The surface this nanobody covers on its target, a cyclophilin-like domain-containing protein from Lactobacillus, consists mostly of loops and strands. Aromatic rings and prolines offer places to pack, and charged side chains lie among them. All structures and binding effects described here come from computation, and none has been measured in a laboratory.

Target sequence: MKKQLLTAIVAVGLITLAGCSQNNNSSQKISSSVSAQSKKKPVKSRKKVSRTNLKIKINGHTVRAHLNNSSAARAFSKKLPTTLTFVDFPRNNSEKMADLNYSLSTKGMPSGHAGDKGTIGYWSPDRRIIFYYGHVDFYPGIHIIGKFDSKNYQRVISNMPNHTRVRITKVK

Starting nanobody: QLQLVESGGGLVQAGGSMRLSCAASGTIRSYLVGWHRQAPGKQRELVAKILLDWIIYDDSVKGRFTISRDNTKNTVYLQMNSLKVEDTAVYYCAAESPYSGDADYWGQGTQVTVSS

Backbone model:
């Protein structure tokens, strides 16, 4: 009897068990956003500087996105503008990946995350930028650095041919 | 094909220490690599896993075992301290791909025997 049927799903489940309790820290995000508004200082907790807007050009299409204020997102912002070559990853119908020839600091970020549909990730073990056009379960080494804003992102990203060169620039 | 080779097993007295090594034939930086063990007549169970700084231990070994890795040598280690007779098992190294659909890789195992 072949075991290939049961595949990695089981292993992924175990890993998520370990992370789930602490990494469900989106709750801390929720509370921190509430807390942030309670801080009176016109201080920067609301400063829009936490968001870098992007224009992503793919085969004549433009997809808008933004980076968040994470360490990896800030490091990536300093490398823009850039052109990256994206490839399919076989099978999963959820992600396109581009290699970087440099690392991004993940200091202060959770050690892992889900690859949520509509987000931009950094896969730290192999130093890759990921476009998530489908969902990927929690895995250590996934770091979310941004989100697509254009409603057509999924169609444009999913239809991107293998080895497509993608230009990424900041916009004011 | 990634190949994993365990070493460092053997006989040790209870209360002693032992270090297992798992050498990979290629880069394992992006793999979730860990140790599993199987005692006679029991199901294989997770001992510890590591990827980057994310580490999980089974409750039965927390505080006694330490997993670590050296990516320049493509090697993962299991330092086992305060060994107990119930730690007796065959210890397997396994590497799990982060990508859906890829096969996991397993070593052939190394015997650890803890005598009282």
């Amino acid at each position: 009897m072949k075991k290939q049927l049961l595949t990695a799903i089981v292993a992924v489940g175990l890993i998520t068990l370990a992370g789930c309790s602490q990494n469900n820290n989106s709750s801390q995000k929720i509370s921190s956003s509430v807390s942030a508004q309670s801080k009176k200082k016109p201080v920067k907790s609301r400063k829009k500087v936490s968001r870098t807007n992007l224009k992503i050009k793919i085969n004549g299409h433009t997809v808008r996105a933004h980076l968040n204020n994470s360490s990896a997102a800030r490091a990536f912002s300093k490398k823009l503008p850039t052109t990256l070559t994206f490839v399919d990853f076989p099978r999963n119908n959820s992600e396109k990946m581009a290699d970087l020839n440099y690392s991004l600091s993940t200091k202060g970020m959770p050690s892992g995350h889900a690859g949520d549909k509509g987000t931009i990730g950094y896969w730290s073990p192999d130093r890759r930028i990921i476009f998530y056009y489908g969902h990927v379960d929690f895995y250590p080494g996934i770091h979310i650095i941004g989100k697509f804003d254009s409603k057509n992102y999924q169609r444009v990203i999913s239809n991107m041919p293998n080895h497509t060169r993608v230009r990424i620039t900041k916009v004011k | 094909q990634l190949q994993l080779v365990e070493s460092g097993g053997g006989l040790v007295q209870a209360g002693g220490s032992m270090r297992l090594s798992c050498a990979a034939s290629g880069t394992i930086r992006s793999y979730l690599v860990g140790w599993h063990r199987q005692a006679p007549g029991k199901q294989r169970e997770l001992v510890a896993k590591i990827l980057l700084d994310w580490i999980i231990y089974d409750d039965s070994v927390k505080g006694r075992f330490t997993i670590s890795r050296d990516n320049t040598k493509n090697t993962v280690y299991l330092q086992m301290n305060s060994l107990k007779v119930e730690d007796t098992a065959v210890y397997y190294c396994a590497a799990e791909s982060p990508y859906s659909g890829d096969a996991d890789y397993w070593g052939q195992g190394t015997q650890v025997t803890v005598s009282s």

At the start, the binder's CDR1 loop meets target Pro125 and Asp126, CDR2 covers the stretch from target Phe138 to Pro140, and CDR3 reaches target Phe89, Trp123, Arg128 and Tyr139. Each design mutates the binder and is compared with the parent sequence, meaning the best one so far.

## Design 1

What happens with tyrosine in place of Leu32, leucine in place of Trp54, tryptophan in place of Ile56 and threonine in place of Glu96?

Prediction: These mutations are predicted to weaken binding greatly. In the parent sequence, Leu32 and the Glu96 backbone contact target Tyr139, while Trp54 lies against target Ser111, Phe138 and Pro140. No reliable pose emerges, and the loss cannot be assigned to one mutation.

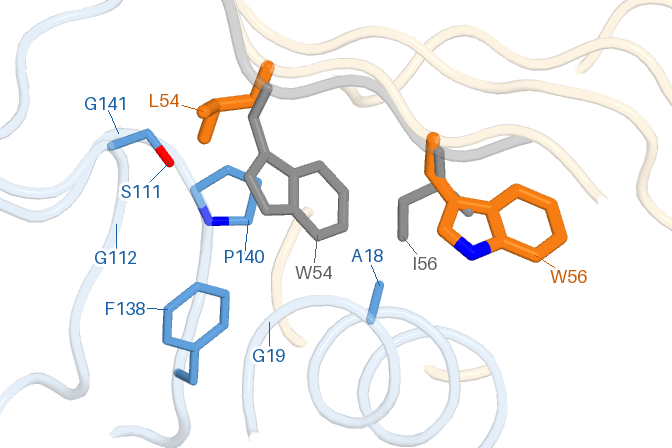
Leucine in place of Trp54 and tryptophan in place of Ile56, overlaid on the parent pose, with old side chains gray, new ones orange and target residues, including Phe138 and Pro140, blue. In every panel, a dashed line is a polar contact in that particular model; some don't hold up in repeat predictions, and the text doesn't count them.

## Design 2

How does CDR2 respond to phenylalanine in place of Leu51?

Prediction: Binding is predicted to weaken sharply. Leu51 nestles against target Tyr139 and Pro140. The mutant cannot be placed with confidence, but since both side chains are hydrophobic, the likely difficulty is fitting a larger, rigid ring.

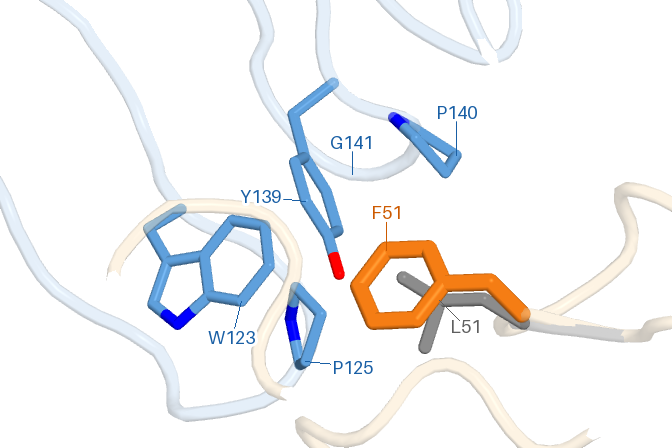
Phenylalanine in place of Leu51, overlaid on the parent pose beside target Tyr139 and Pro140.

## Design 3

What about glycine in place of Ser30, isoleucine in place of Leu52 and phenylalanine in place of Ile56?

Prediction: The combination is predicted to weaken binding. Glycine lacks the hydroxyl with which Ser30 can hydrogen-bond to target Asp126, and isoleucine reshapes a side chain resting on target Pro125. Ile56 has no steady contact to lose. With the new pose uncertain, the cause stays open.

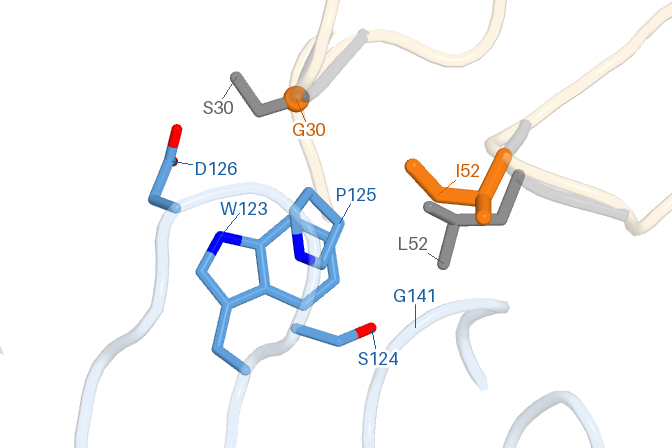
Glycine in place of Ser30 and isoleucine in place of Leu52, overlaid on the parent pose near target Pro125 and Asp126.

## Design 4

What follows from aspartate in place of Arg29, arginine in place of Lys49 and tyrosine in place of Leu51?

Prediction: Much weaker binding is expected, with no dependable pose. Arg29 forms a salt bridge with target Asp126, so aspartate may turn attraction into repulsion. Binder position 51 also receives a ring again, which could be enough by itself.

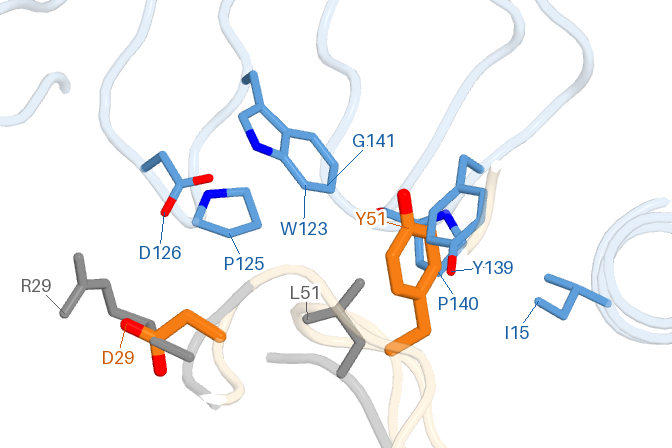
Tyrosine in place of Leu51 and aspartate in place of Arg29, overlaid on the parent pose near target Asp126 and Tyr139.

## Design 5

How does the binder fare with arginine in place of Ser30, tyrosine in place of Leu51 and valine in place of Ile56?

Prediction: This set is predicted to weaken binding severely. Arginine might in principle pair with target Asp126, the partner of Ser30, but no trustworthy pose supports that. The result fits the inference that binder position 51 has little room for a ring.

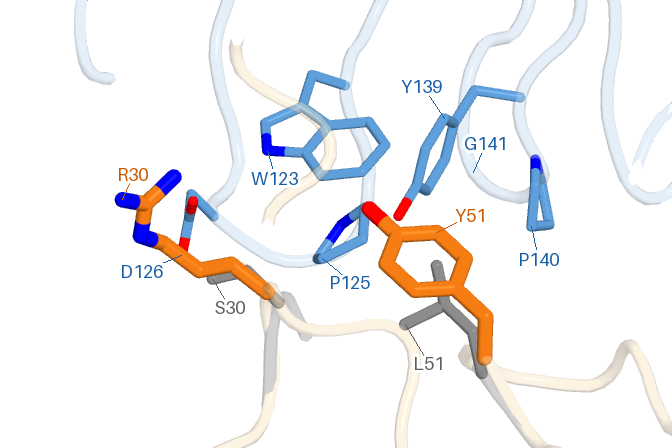
Tyrosine in place of Leu51 and arginine in place of Ser30, overlaid on the parent pose near target Asp126 and Pro140.

## Design 6

What does lysine in place of Pro98 do in CDR3?

Prediction: It is predicted to strengthen binding, and it joins the parent sequence. Lys98 keeps proline's contacts with target Trp123 and Tyr139, adds target Phe89 and forms a salt bridge with target Glu95. Lysine seems suited here because its hydrocarbon stem can lie along rings while its charged tip reaches an acid. As the pose shifts, binder Tyr99 gains packing against target Val136, Tyr139 and Ile142, while binder Trp54 leaves target Phe138.

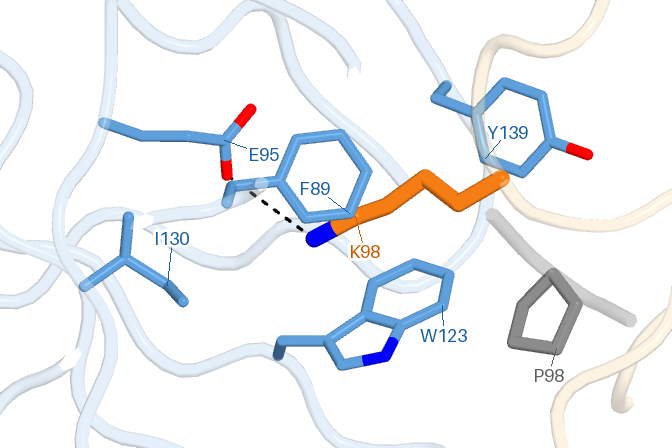
Lysine in place of Pro98, among target Phe89, Glu95, Trp123 and Tyr139.

## Design 7

What is the effect of tryptophan in place of Ser30?

Prediction: Modelled binding weakens greatly, and the pose is unresolved. A small hydrogen-bonding partner for target Asp126 gives way to the bulkiest side chain, which probably both breaks that bond and crowds the target loop.

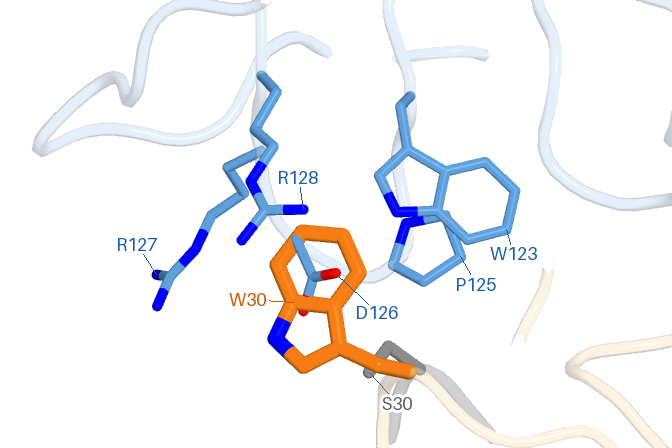
Tryptophan in place of Ser30, overlaid on the parent pose near target Pro125 and Asp126.

## Design 8

What if CDR3 carries aspartate in place of Glu96, tyrosine in place of Ser97 and aspartate in place of Gly101?

Prediction: Together they are predicted to strengthen binding greatly, and all are carried forward. In the parent sequence, Glu96 and Ser97 only graze the target. In the shifted pose, Asp96 hydrogen-bonds to target Tyr139 through both backbone and side chain. Tyr97 packs against target Phe89 and Trp123 and hydrogen-bonds to target Arg91, Trp123, Asp126 and Arg128, while Asp101 merely brushes target Lys3. A ring bearing a hydroxyl plausibly suits this mixed aromatic and polar patch, though the credit belongs to the group.

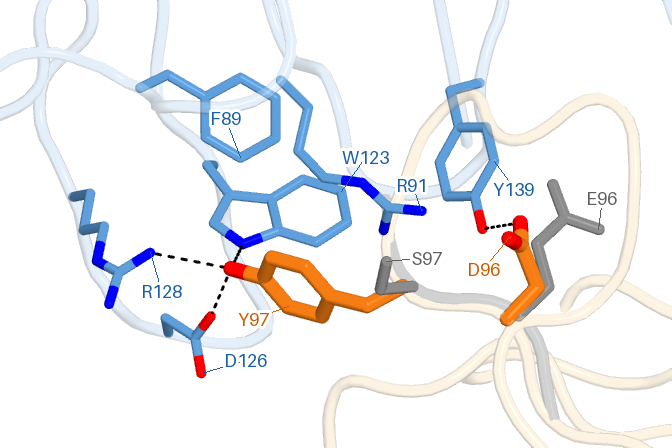
Tyrosine in place of Ser97 and aspartate in place of Glu96 near target Trp123 and Tyr139, with the old binder overlaid on the new pose.

## Design 9

What comes of leucine in place of Ser30, valine in place of Leu52, methionine in place of Lys98 and asparagine in place of Asp101?

Prediction: Binding is predicted to become far weaker. Methionine cannot keep the salt bridge to target Glu95, leucine has no hydroxyl for target Asp126, and valine has less reach toward target Pro125. Without a credible pose, any of these may contribute.

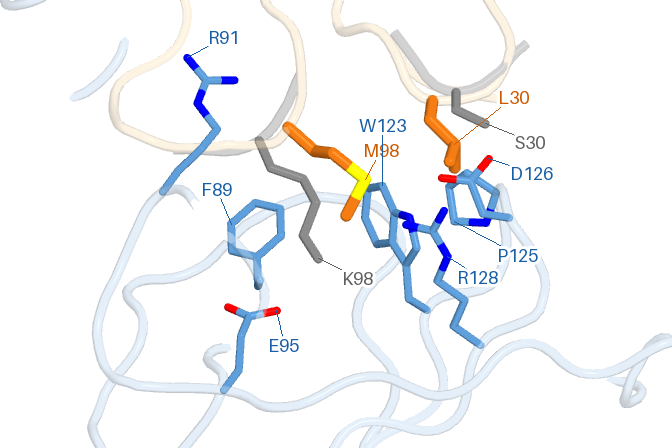
Methionine in place of Lys98 and leucine in place of Ser30, overlaid on the parent pose near target Glu95 and Asp126.

## Design 10

How do tyrosine in place of Arg29, threonine in place of Ser30 and glutamate in place of Asp102 affect binding?

Prediction: They are predicted to weaken it drastically, leaving no settled pose. Arg29 and Ser30 both hydrogen-bond to the backbone of target Pro125, whereas Asp102 hardly meets the target. Disruption of CDR1 is therefore the likelier cause, even though threonine retains a hydroxyl.

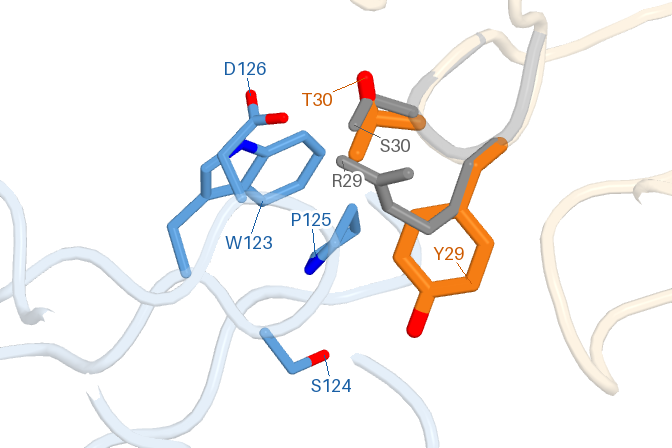
Threonine in place of Ser30 and tyrosine in place of Arg29, overlaid on the parent pose near target Pro125 and Asp126.

## Design 11

What happens with threonine in place of Leu32, glycine in place of Lys98 and arginine in place of Asp102?

Prediction: Computed binding weakens steeply. Glycine removes the side chain that spans the target's aromatic rings and Glu95, and threonine offers target Tyr139 less hydrophobic surface than leucine. Both explanations are tentative because the mutant has no convincing placement.

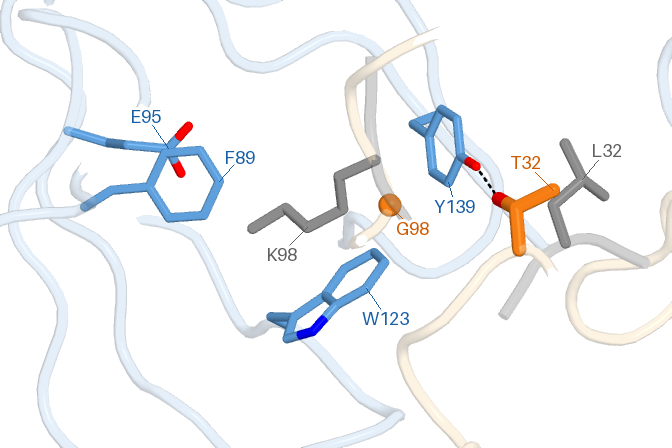
Glycine in place of Lys98 and threonine in place of Leu32, with target Glu95, Trp123 and Tyr139.

## Design 12

What about glutamate in place of Asp96, serine in place of Tyr97, proline in place of Lys98 and threonine in place of Asp101?

Prediction: This partial return to the starting CDR3 is predicted to weaken binding greatly. The binder shifts, its positions 96 and 97 lose steady contact, and Pro98 touches target Trp123 and Tyr139 without a salt bridge. New contacts, including Thr101 against target Arg91, apparently fail to compensate.

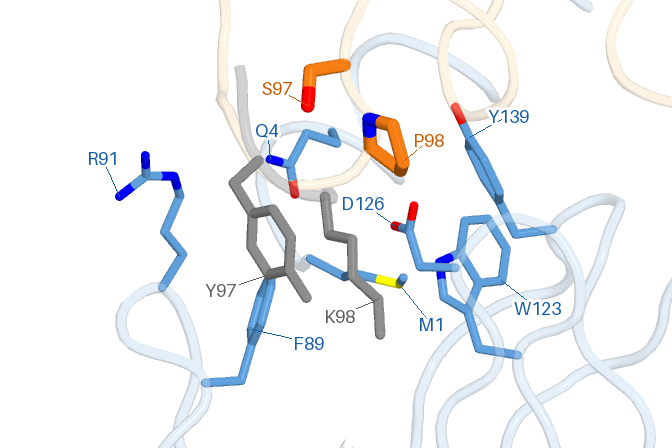
Proline in place of Lys98 and serine in place of Tyr97, with target Phe89, Trp123 and Tyr139.

## Design 13

What does phenylalanine in place of Trp54 do in CDR2?

Prediction: The mutation is predicted to weaken binding. The smaller ring still rests on target Phe138 and Pro140, so the local contacts do not explain the result. Elsewhere, binder Asp96 loses a hydrogen bond to target Tyr139, which may contribute.

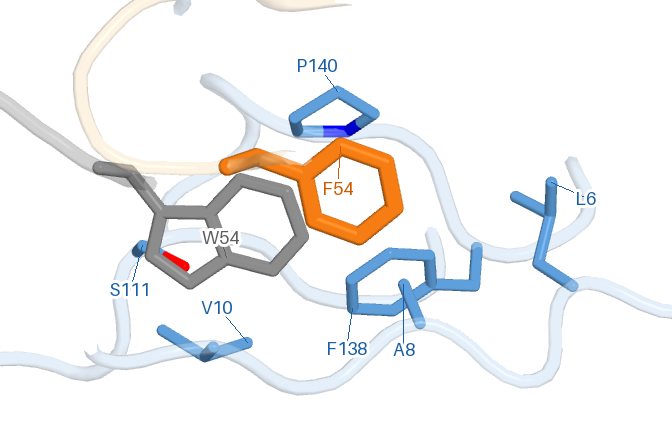
Phenylalanine in place of Trp54, beside target Ser111, Phe138 and Pro140.

## Design 14

What if phenylalanine in place of Trp54 comes with lysine in place of Ile56, glycine in place of Ala103 and isoleucine in place of Asp104?

Prediction: The set is predicted to strengthen binding, and this design becomes the parent sequence. In a shifted pose, Phe54 reaches target Cys20 and Ser111 as well as Phe138 and Pro140. Lys56 meets target Gly19, and binder Lys98 adds target Ile142.

There are costs: the Asp104 salt bridge to target Arg91 disappears, and binder Tyr97 loses contacts with target Phe89, Arg91 and Trp123 while settling against target Asp126. Neither Gly103 nor Ile104 makes steady contact. Since Phe54 alone is unfavorable, the gain seems to depend on one or more of its companions.

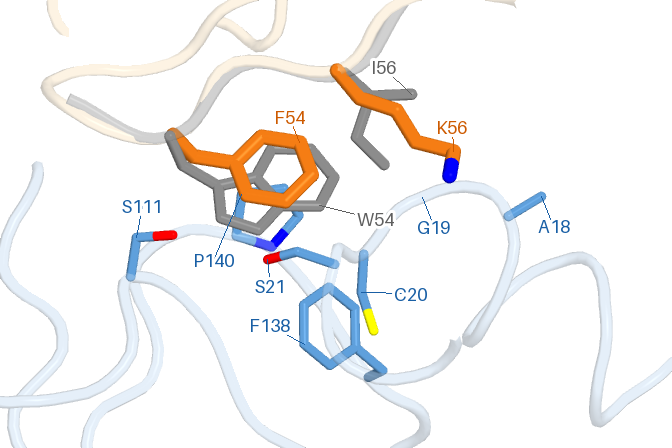
Phenylalanine in place of Trp54 and lysine in place of Ile56 near target Gly19, Cys20 and Phe138, with the old binder overlaid on the new pose.

## Design 15

How does the binder fare with valine in place of Tyr97?

Prediction: Far weaker binding is predicted. Tyr97 both lies against target Asp126 and hydrogen-bonds to it, whereas valine only skims target Tyr139. This isolated mutation suggests that tyrosine's reach, its hydroxyl or both matter.

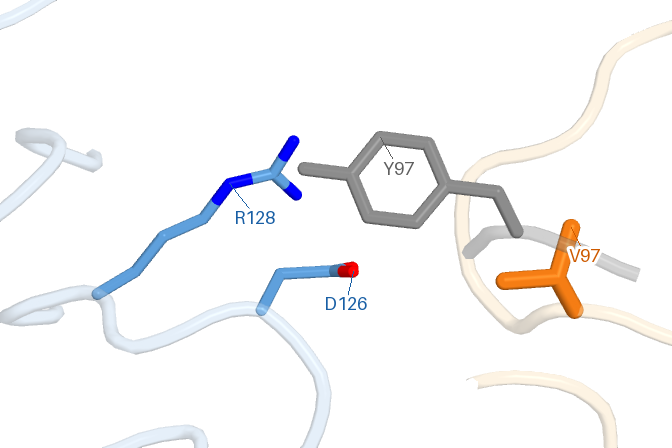
Valine in place of Tyr97, with target Asp126 and Arg128.

## Design 16

What follows from arginine in place of Ser30, glutamine in place of Asp53 and aspartate in place of Tyr97?

Prediction: These mutations are predicted to weaken binding greatly. The pose moves, and Arg30 gains a salt bridge to target Asp126 but approaches the like-charged target Arg128 and lacks serine's bond to the target Pro125 backbone. Asp97 leaves target Asp126 for a backbone hydrogen bond to target Lys3, and Gln53 bonds to target Thr106. The new contacts appear to be worth less than the old.

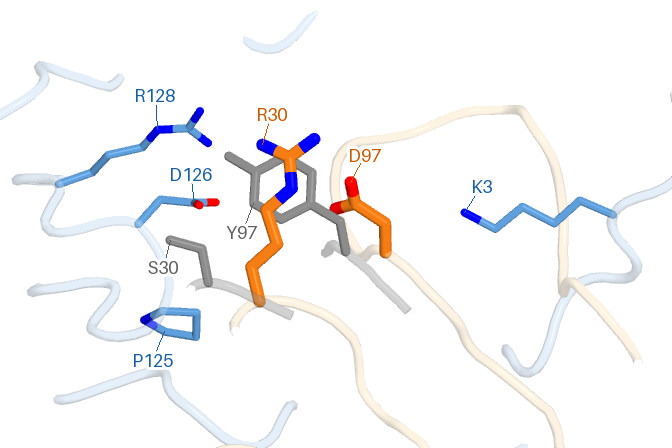
Arginine in place of Ser30 and aspartate in place of Tyr97, with target Lys3, Asp126 and Arg128.

## What the target favors

Design 14 is the best overall, with predicted binding far stronger than at the start. It combines the mutations of designs 6, 8 and 14.

Final nanobody: QLQLVESGGGLVQAGGSMRLSCAASGTIRSYLVGWHRQAPGKQRELVAKILLDFIKYDDSVKGRFTISRDNTKNTVYLQMNSLKVEDTAVYYCAADYKYSDDGIYWGQGTQVTVSS

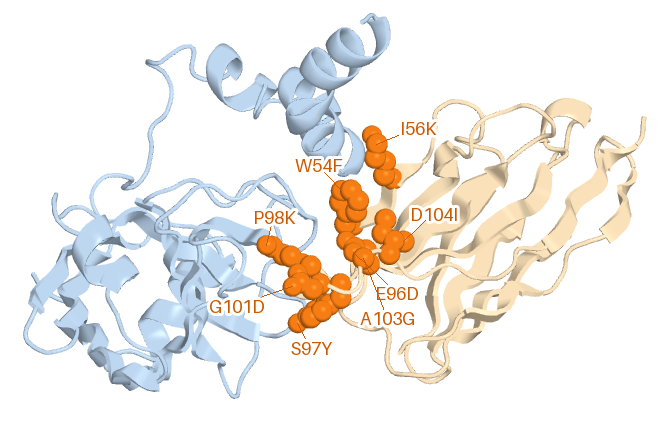
The final complex, with the target pale blue, the binder pale orange and side chains that differ from the start as orange spheres.

In the binder's CDR3, the predictions favor lysine at 98, crossing target Trp123 and Tyr139 to pair with target Glu95, and tyrosine at 97, reaching target Asp126. Single mutations support both choices. Binder Asp96 hydrogen-bonds to target Tyr139, binder Asp101 pairs with target Arg91, and the unmutated Tyr99 packs against target Phe89 and Trp123, though their separate contributions are untested.

Against target Pro125 and Asp126, the predictions favor a small, polar serine at binder position 30, with Arg29 beside it. The binder's leucines at 32, 51 and 52 supply aliphatic packing across target Pro125, Tyr139 and Pro140. An aromatic ring at binder position 54 covers target Phe138, with phenylalanine preferred only alongside the other mutations of design 14.

The predictions argue against rings at binder position 51, bulk at 30, short side chains at 97 and loss of the positive charge at 98. They also favor judging a mutation in context, since one design here gains a salt bridge and fares worse, while another gives one up and fares better.